# Shaping a minibinder against a pseudouridine synthase

An aspartate sits on one of the target's strands, a negative charge beside a stretch of isoleucines and valines. The target is a pseudouridine synthase from Bacteroidota, and a 76-residue minibinder lays two helices across this surface. A structure prediction model produces every structure and binding outcome described here, so none is a measurement.

Target sequence: MVYILLNKPKDYITTTDDPQERRTVMHLVAKATNERIYPVGRLDRNTTGLLLLTNDGNLAEKLSHPRNNISKIYNVELNKNLTQGDFNKIQFGLQLEDGLIKPDDISYVQGASKREIGIQIHSGKNRIVRRIFESLGYDVIKLDRVVYANLTKKDLTRGRWRYIDDRELIQLKHLIK

Starting binder sequence: DEEREARRARRDRLLSEQFYARYLLERAERRHRRGEASDEELARARRRAHGLFVAWMAVLRLDRQDDDADEARRRR

Backbone model:
């Protein structure tokens, strides 16, 4: 089995084949293995950061299943400062069109403007982080997934990939049922 | 250099502590739903997990700057 972590750059899509011949994440990991691998979940074209790729279909299915509650942490940059009032609304929980969403945690980023937000969330719903801020009238200028489950950007710069080590894989398997 | 390594080591320690604090918080939440943990015990677990999250996000800003620089180079 192959397990690859990519620090996805901007402007790459998370499909295995694009009829419009756009750049895909598969191009970035082409030399990692001869095995057919596919992304676990999706990051939007303009979302950057951690993306897992594997040929382990059982693990991929379990990681995507809502029951397993896989946590993610994002660094968000908005078009304008997040007001304290809107920060509090997100922290309390927001009713979106497809249900209530409450992040596990949210903070301003110390040393940065109030446009920069850290948010921890376990939902895998489509574009959930973007929709949270968009619902309050903000544009998401940058969105970077800095943690996926137990996986981090350790030894992993933008546009590069690495193999997941044995300890990381064992820990990841313990997070699912 | 030594300063850069120290910052990365601090980041990794904070992340490990944050994961553990999140685990303890989830346990406290389950116990609280069963009536086995007080409101104060739950609040303390929440404050610890949040404090570590805030500290870690502050350190992570430097990694973001490095990633932005790397991405700019790739566009050339």
């Amino acid at each position: 089995m192959v397990y690859i972590l990519l620090n996805k750059p901007k402007d790459y899509i998370t499909t295995t084949d694009d009829p419009q011949e756009r750049r895909t994440v598969m191009h970035l990991v082409a030399k990692a293995t001869n095995e057919r691998i596919y992304p676990v979940g999706r990051l939007d074209r303009n979302t950057t950061g951690l993306l897992l790729l594997t040929n382990d279909g059982n693990l991929a299915e379990k990681l995507s299943h809502p029951r397993n509650n896989i946590s993610k942490i994002y660094n968000v940059e908005l078009n304008k400062n997040l007001t304290q009032g809107d920060f509090n609304k997100i922290q309390f929980g927001l009713q979106l069109e497809d249900g209530l969403i409450k992040p596990d945690d949210i903070s301003y980023v110390q040393g940065a403007s109030k446009r920069e937000i850290g948010i921890q969330i376990h939902s895998g719903k489509n574009r959930i982080v973007r929709r949270i801020f968009e619902s309050l009238g903000y544009d998401v200028i940058k969105l970077d997934r800095v943690v996926y489950a137990n996986l981090t950007k350790k030894d992993l710069t933008r546009g590069r990939w690495r193999y997941i080590d044995d300890r990381e894989l064992i820990q990841l398997k313990h997070l699912i049922k | 250099d030594e300063e850069r390594e120290a910052r990365r080591a601090r980041r990794d320690r904070l992340l490990s502590e944050q994961f553990y604090a999140r685990y303890l918080l989830e346990r406290a939440e389950r116990r609280h739903r069963r009536g086995e943990a007080s409101d104060e015990e739950l609040a303390r677990a929440r404050r610890r997990a949040h404090g570590l999250f805030v500290a870690w996000m502050a350190v992570l800003r430097l990694d973001r700057q490095d990633d932005d620089a790397d991405e700019a180079r790739r566009r050339r």

At the start, the binder's helix 1 rests L15 and F19 against the target's V147, while Q18 and R22 reach toward the target's Q120 and that aspartate, D105. Helix 2 places F53, W56, M57 and L60 on the strands and ends in a charged segment near the target's K142, K153 and R158. Each candidate is built from the current lead, the best design so far, and compared with it.

## 1. Position 18

On helix 1, Q to R at position 18 in the binder is predicted to strengthen binding to the target. Glutamine hydrogen-bonds to the target's Q120, and arginine keeps that bond while adding a salt bridge to D105. The binder's R22 gives up its own links to both residues, and F53 loses contact with Q120. Position 18 may simply be the better place from which to present a positive charge. This candidate becomes the current lead.

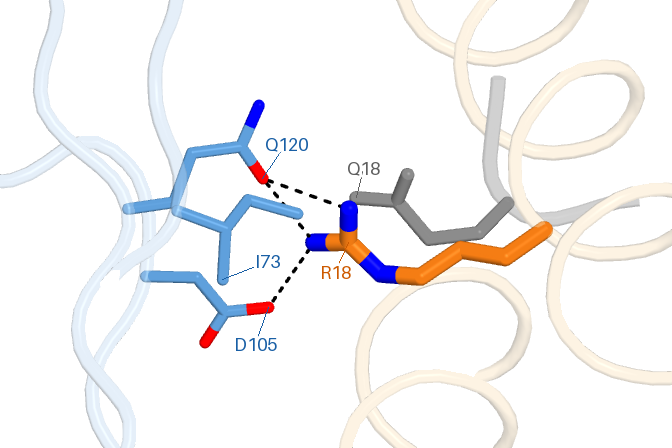
Q to R at position 18 near the target's I73, D105 and Q120, with the old side chain gray, the new one orange and target residues blue. Here and below, any dashes link polar atoms that lie close in one sampled model; some don't hold up in repeat predictions, and the text doesn't count them.

## 2. Position 67

The variant with D to L at position 67 is predicted to bind the target far worse. Aspartate, late in helix 2, lies against the target's R158, whereas leucine only grazes T157. The binder's D68 also loses its salt bridge to K142. A nonpolar side chain probably suits this positively charged region poorly, and the change is dropped.

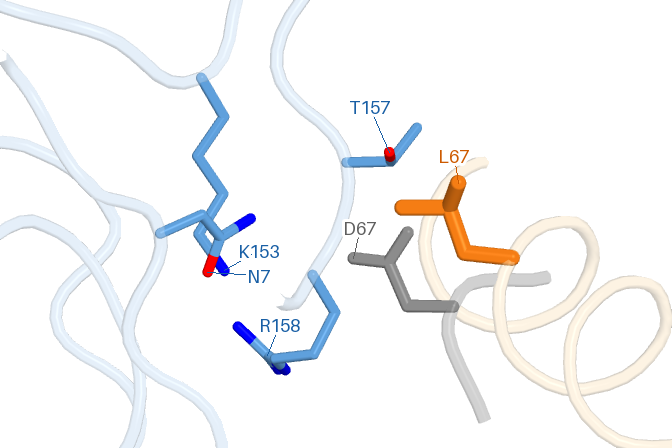
D to L at position 67, with the target's N7, K153, T157 and R158.

## 3. Position 53

Under F to H at position 53, predicted binding is far worse. Phenylalanine, on helix 2, covers the target's I73, D105, I106, S107, G118 and I119. With histidine, the binder cannot be placed reliably on the target. The smaller, more polar ring likely makes a poor substitute on this largely nonpolar patch, so F53 stays.

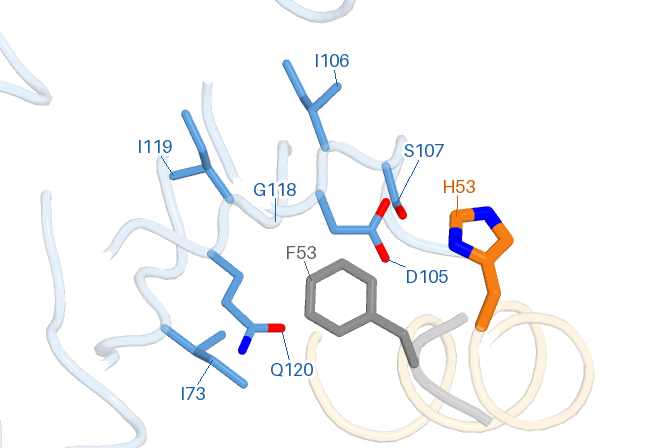
F to H at position 53, with target residues including I73, I106, G118 and I119.

## 4. Position 15

On helix 1, L to T at position 15 in the binder weakens predicted binding. Leucine rests on the target's V147 and T152, but the shorter, polar threonine only brushes T152. The binder's F19 also leaves V147, and R18 loses its salt bridge. New contacts from the binder's D67 and E71 apparently do not compensate, and leucine is retained.

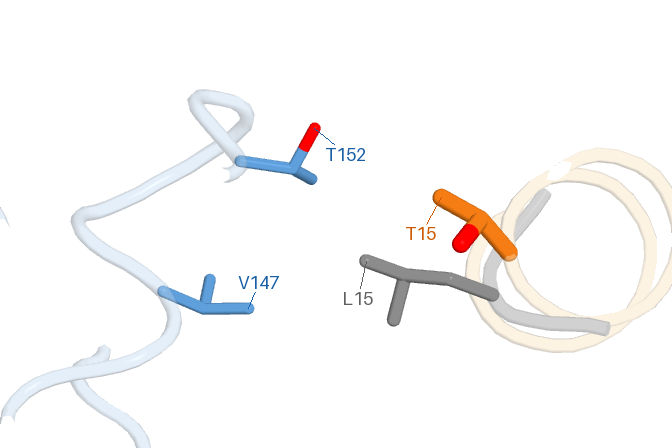
L to T at position 15, with the target's V147 and T152.

## 5. Positions 19, 50, 53 and 71

The variant combining F to Y at position 19, H to N at position 50, F to I at position 53 and E to L at position 71 is predicted to bind far worse. The binder shifts, and Y19 trades the target's V147 and T152 for A149 and L175. Position 50 loses its hydrogen bond to D105, position 71 loses its salt bridge to R158, and I53 only skims D105. No single change can be blamed, and none is kept.

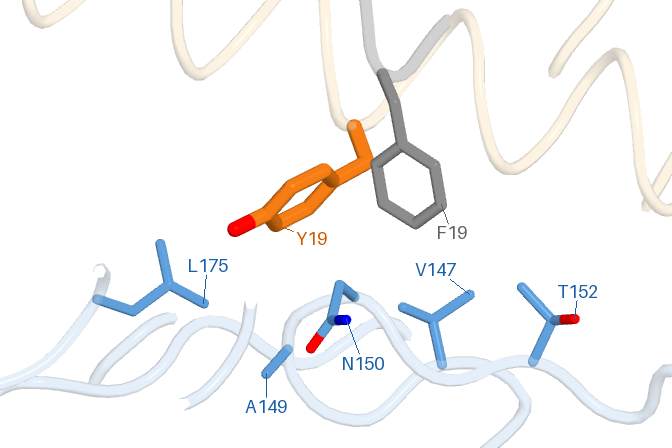
F to Y at position 19, with the target's V147, A149, N150, T152 and L175.

## 6. Position 57

Under M to F at position 57, predicted binding is better. Methionine, one turn beyond F53, touches the target's N75 and G118. Phenylalanine keeps these contacts and extends to I73, Y74 and V109, while F53 regains Q120. The broad ring appears to cover the strands more fully, outweighing a lost hydrogen bond between the binder's R64 and N75. This candidate becomes the current lead.

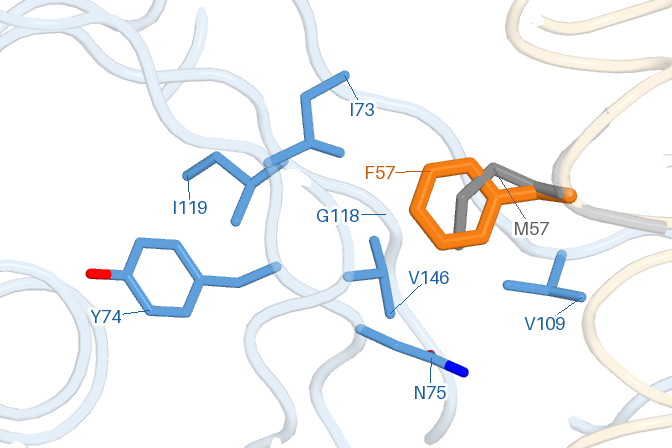
M to F at position 57, with target residues including I73, Y74, N75, V109 and G118.

## 7. Positions 12, 22, 54 and 67

Together, D to I at position 12, R to Y at position 22, V to L at position 54 and D to E at position 67 are predicted to weaken binding greatly. In the current lead, D12 meets the target's K154, R22 grazes D104 and Q120, V54 meets Q110, and D67 meets R158. The candidate has no dependable placement, so contacts cannot identify the cause. It is set aside.

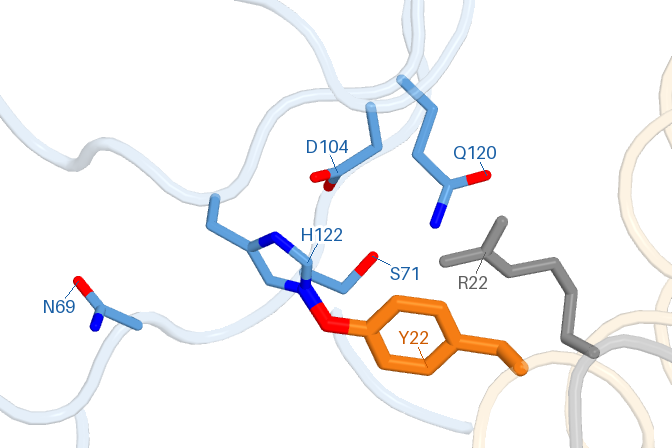
R to Y at position 22, with the target's N69, S71, D104, Q120 and H122.

## 8. Position 56

The variant with W to Y at position 56 is predicted to bind about as well. Tryptophan, on helix 2, spans the target's I73, V146 and V147, while tyrosine touches only V146. The larger ring's extra reach evidently adds little. The current lead is unchanged.

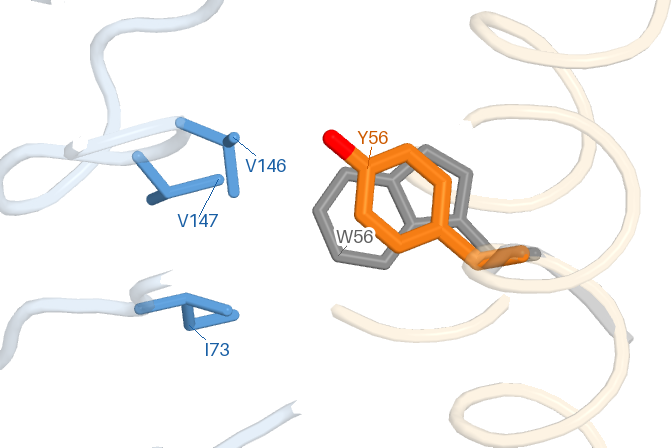
W to Y at position 56, with the target's I73, V146 and V147.

## 9. Positions 15, 17, 56 and 60

Under L to I at position 15, E to Q at position 17, W to Y at position 56 and L to A at position 60, predicted binding is better. Isoleucine preserves the packing against the target's V147 and T152, and position 17 has no consistent contact either way. Y56 again keeps only V146, which A60 no longer reaches. The binder's R11 gains a hydrogen bond to the backbone of K153, while R61 leaves A112.

These contacts do not clearly explain the gain. The tyrosine makes little difference alone and the other changes are not isolated, so the credit belongs to the set. All four enter the current lead.

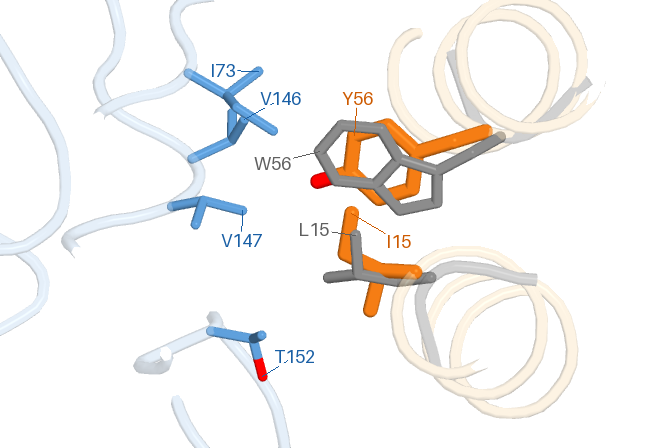
L to I at position 15 and W to Y at position 56, with the target's I73, V146, V147 and T152.

## 10. Position 67

Late in helix 2, D to E at position 67 in the binder leaves predicted binding about as it is. Aspartate lies against the target's R158. The longer glutamate adds salt bridges to K153 and R158 and hydrogen bonds to N7 and the R158 backbone, but it also approaches the negative D144. That repulsion, or the cost of ordering a flexible side chain, may cancel the benefit. Aspartate stays.

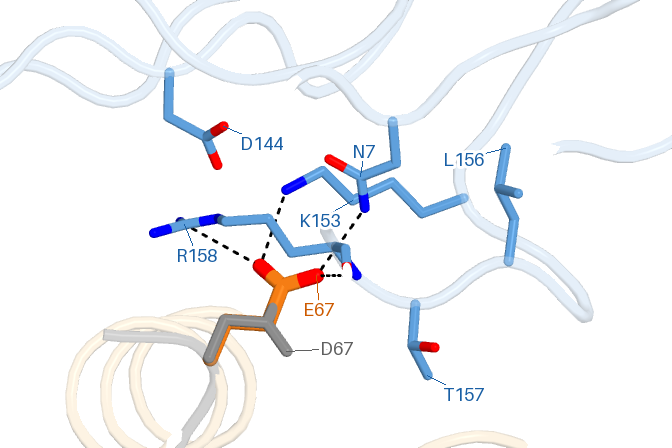
D to E at position 67, with target residues including N7, D144, K153 and R158.

## 11. Positions 8, 18, 57 and 71

The variant combining R to N at position 8, R to K at position 18, F to Q at position 57 and E to Q at position 71 is predicted to bind far worse. N8 gains a hydrogen bond to the target's D155. However, K18 holds Q120 without bridging to D105, Q57 retains only G118, and Q71 cannot form a salt bridge to R158. Lost packing and lost charge pairing may both contribute, and the set is discarded.

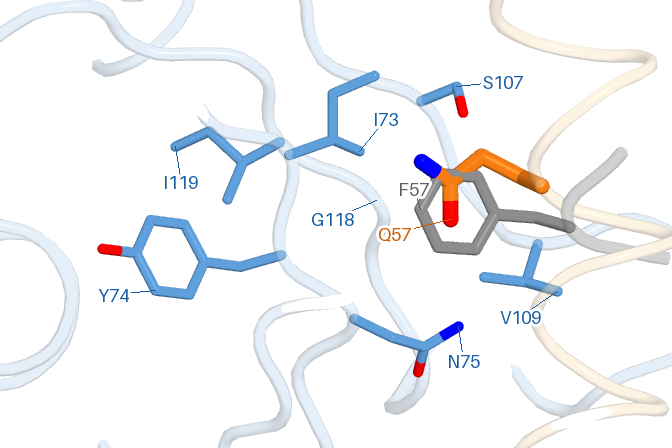
F to Q at position 57, with target residues including I73, Y74, N75, V109 and G118.

## 12. Position 57

Under F to M at position 57, predicted binding is worse. Methionine again reaches only the target's N75 and G118, giving up I73, Y74 and V109. The binder's R61 gains a salt bridge to E116, but R11, I15 and R18 lose contacts. This reversal supports the value of the ring in a second sequence background, and F57 stays.

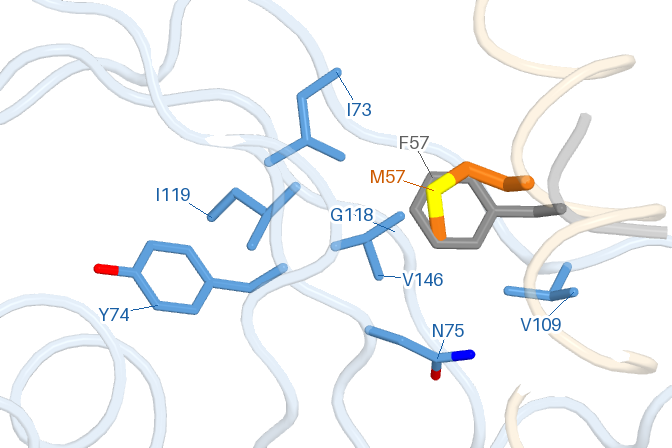
F to M at position 57, with target residues including I73, Y74, N75, V109 and G118.

## 13. Position 49

On helix 2, A to L at position 49 in the binder has little effect on predicted binding. Both side chains make only glancing contact with the target's D105, so the added bulk seems to find nothing to cover. Alanine is retained.

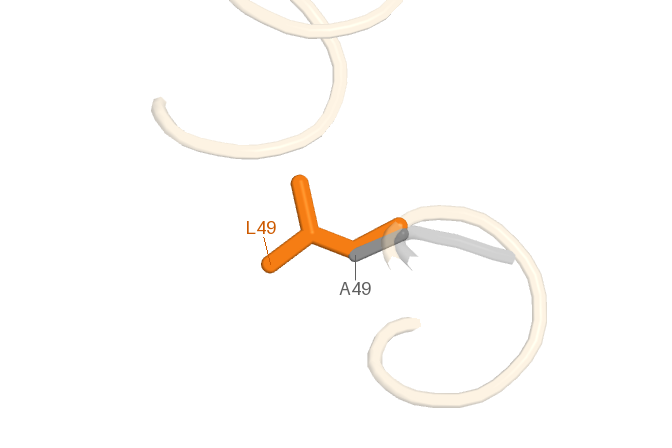
A to L at position 49, with no target residue close enough to draw.

## 14. Positions 58, 64, 71 and 74

The variant combining A to L at position 58, R to P at position 64, E to N at position 71 and R to W at position 74 is predicted to bind far worse. The binder shifts, and none of the new side chains holds a consistent contact. R64's salt bridges to the target's E77 and E116 disappear, as does E71's to R158. Proline may also disrupt helix 2, although its effect is not isolated. The current lead stands.

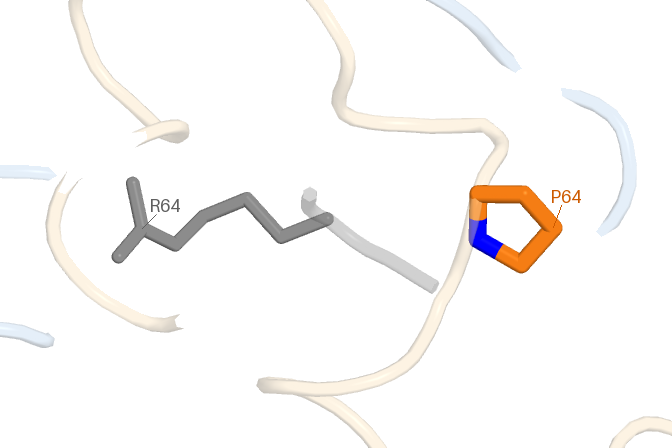
R to P at position 64, with the old binder laid onto the new pose and no target residue close enough to draw.

## 15. Positions 11, 50, 57 and 71

Under R to I at position 11, H to S at position 50, F to V at position 57 and E to Q at position 71, predicted binding is far worse. I11 loses the target's K153, S50 loses the hydrogen bond to D105, and Q71 loses the salt bridge to R158. V57 reaches only G118, consistent with a need for a broad side chain there, but the effects cannot be separated. None is carried forward.

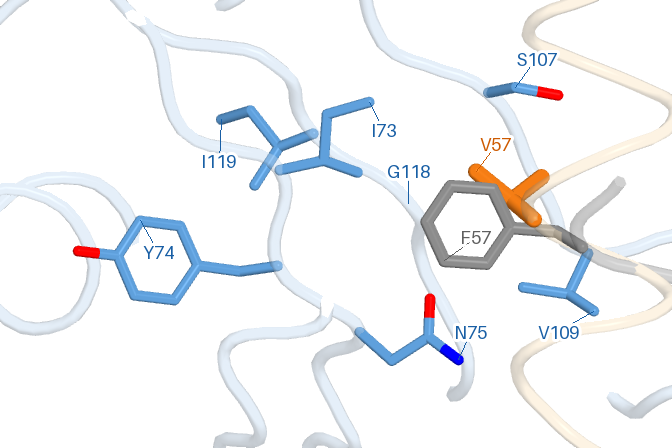
F to V at position 57, with target residues including I73, Y74, N75, V109 and G118.

## 16. Positions 22, 53, 61 and 67

Together, R to Y at position 22, F to M at position 53, R to S at position 61 and D to Y at position 67 are predicted to weaken binding greatly. They replace R22's light contacts, F53's broad packing, R61's hold on the target's V109 and G111, and the charge beside R158. No reliable complex emerges. Changes at positions 53 and 67 have been costly alone, making both plausible contributors. The candidate is dropped.

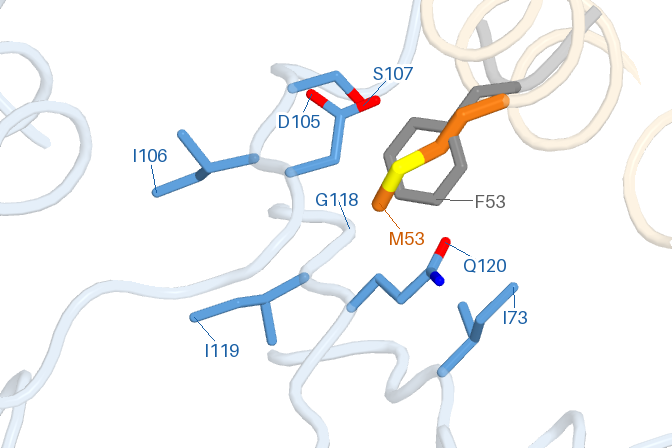
F to M at position 53, with target residues including I73, I106, G118 and I119.

## 17. Position 49

The variant with A to M at position 49 is predicted to bind about as well. Like alanine and leucine, methionine merely brushes the target's D105, suggesting that this position lies at the interface margin. Alanine stays.

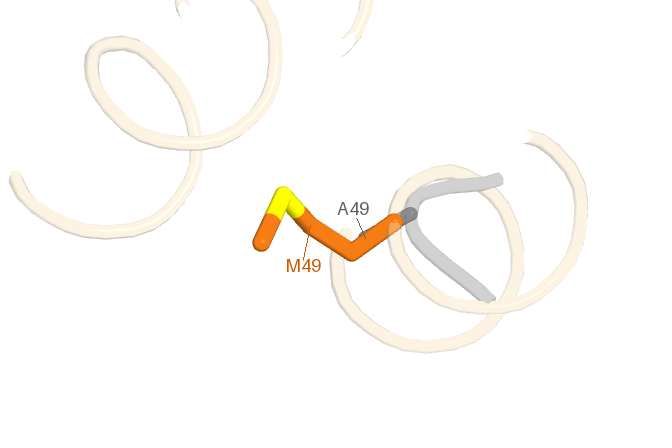
A to M at position 49, with no target residue close enough to draw.

## 18. Position 16

Under S to E at position 16, predicted binding is essentially unaffected. Neither residue at this helix 1 position contacts the target consistently, so the new charge seems to have no partner. The binder's R61 regains the target's A112 without evident benefit, and serine is retained.

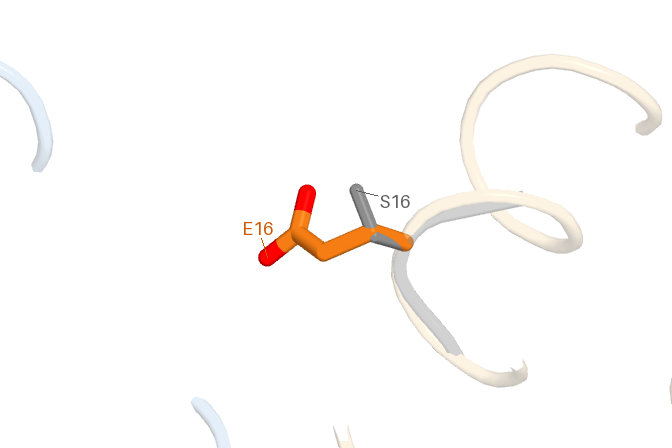
S to E at position 16, with no target residue close enough to draw.

## The resulting design

The best design is candidate 9, which carries I15, Q17, R18, Y56, F57 and A60. Its interface is modelled with confidence, and it is predicted to bind far better than the starting binder.

Final binder sequence: DEEREARRARRDRLISQRFYARYLLERAERRHRRGEASDEELARARRRAHGLFVAYFAVARLDRQDDDADEARRRR

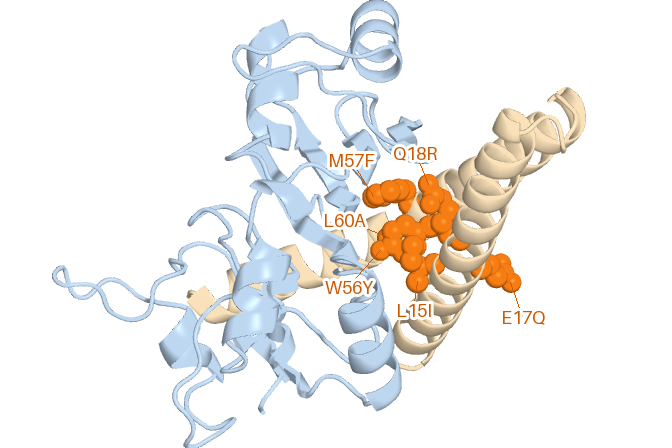
The whole final complex, with the target pale blue, the binder pale orange and side chains that differ from the start as orange spheres.

## What the target wants

The predictions favor phenylalanines at binder positions 53 and 57, covering the target's strands around I73 and G118. They also favor leucine or isoleucine at position 15, which joins F19 against V147 and T152. Position 56 accepts either tryptophan or tyrosine.

Around this core, the predictions favor arginine at position 18, facing the target's D105 and Q120, and an acidic residue at position 67, near R158. The binder's H50, R61, R64 and E71 make complementary polar contacts and are reasonable to preserve, though they are changed only in combinations. Positions 16 and 49 tolerate the substitutions tried without gain.

The changes to avoid, on these predictions, are replacing either phenylalanine with a smaller or more polar side chain, putting a short polar residue at position 15, and placing a nonpolar one at position 67.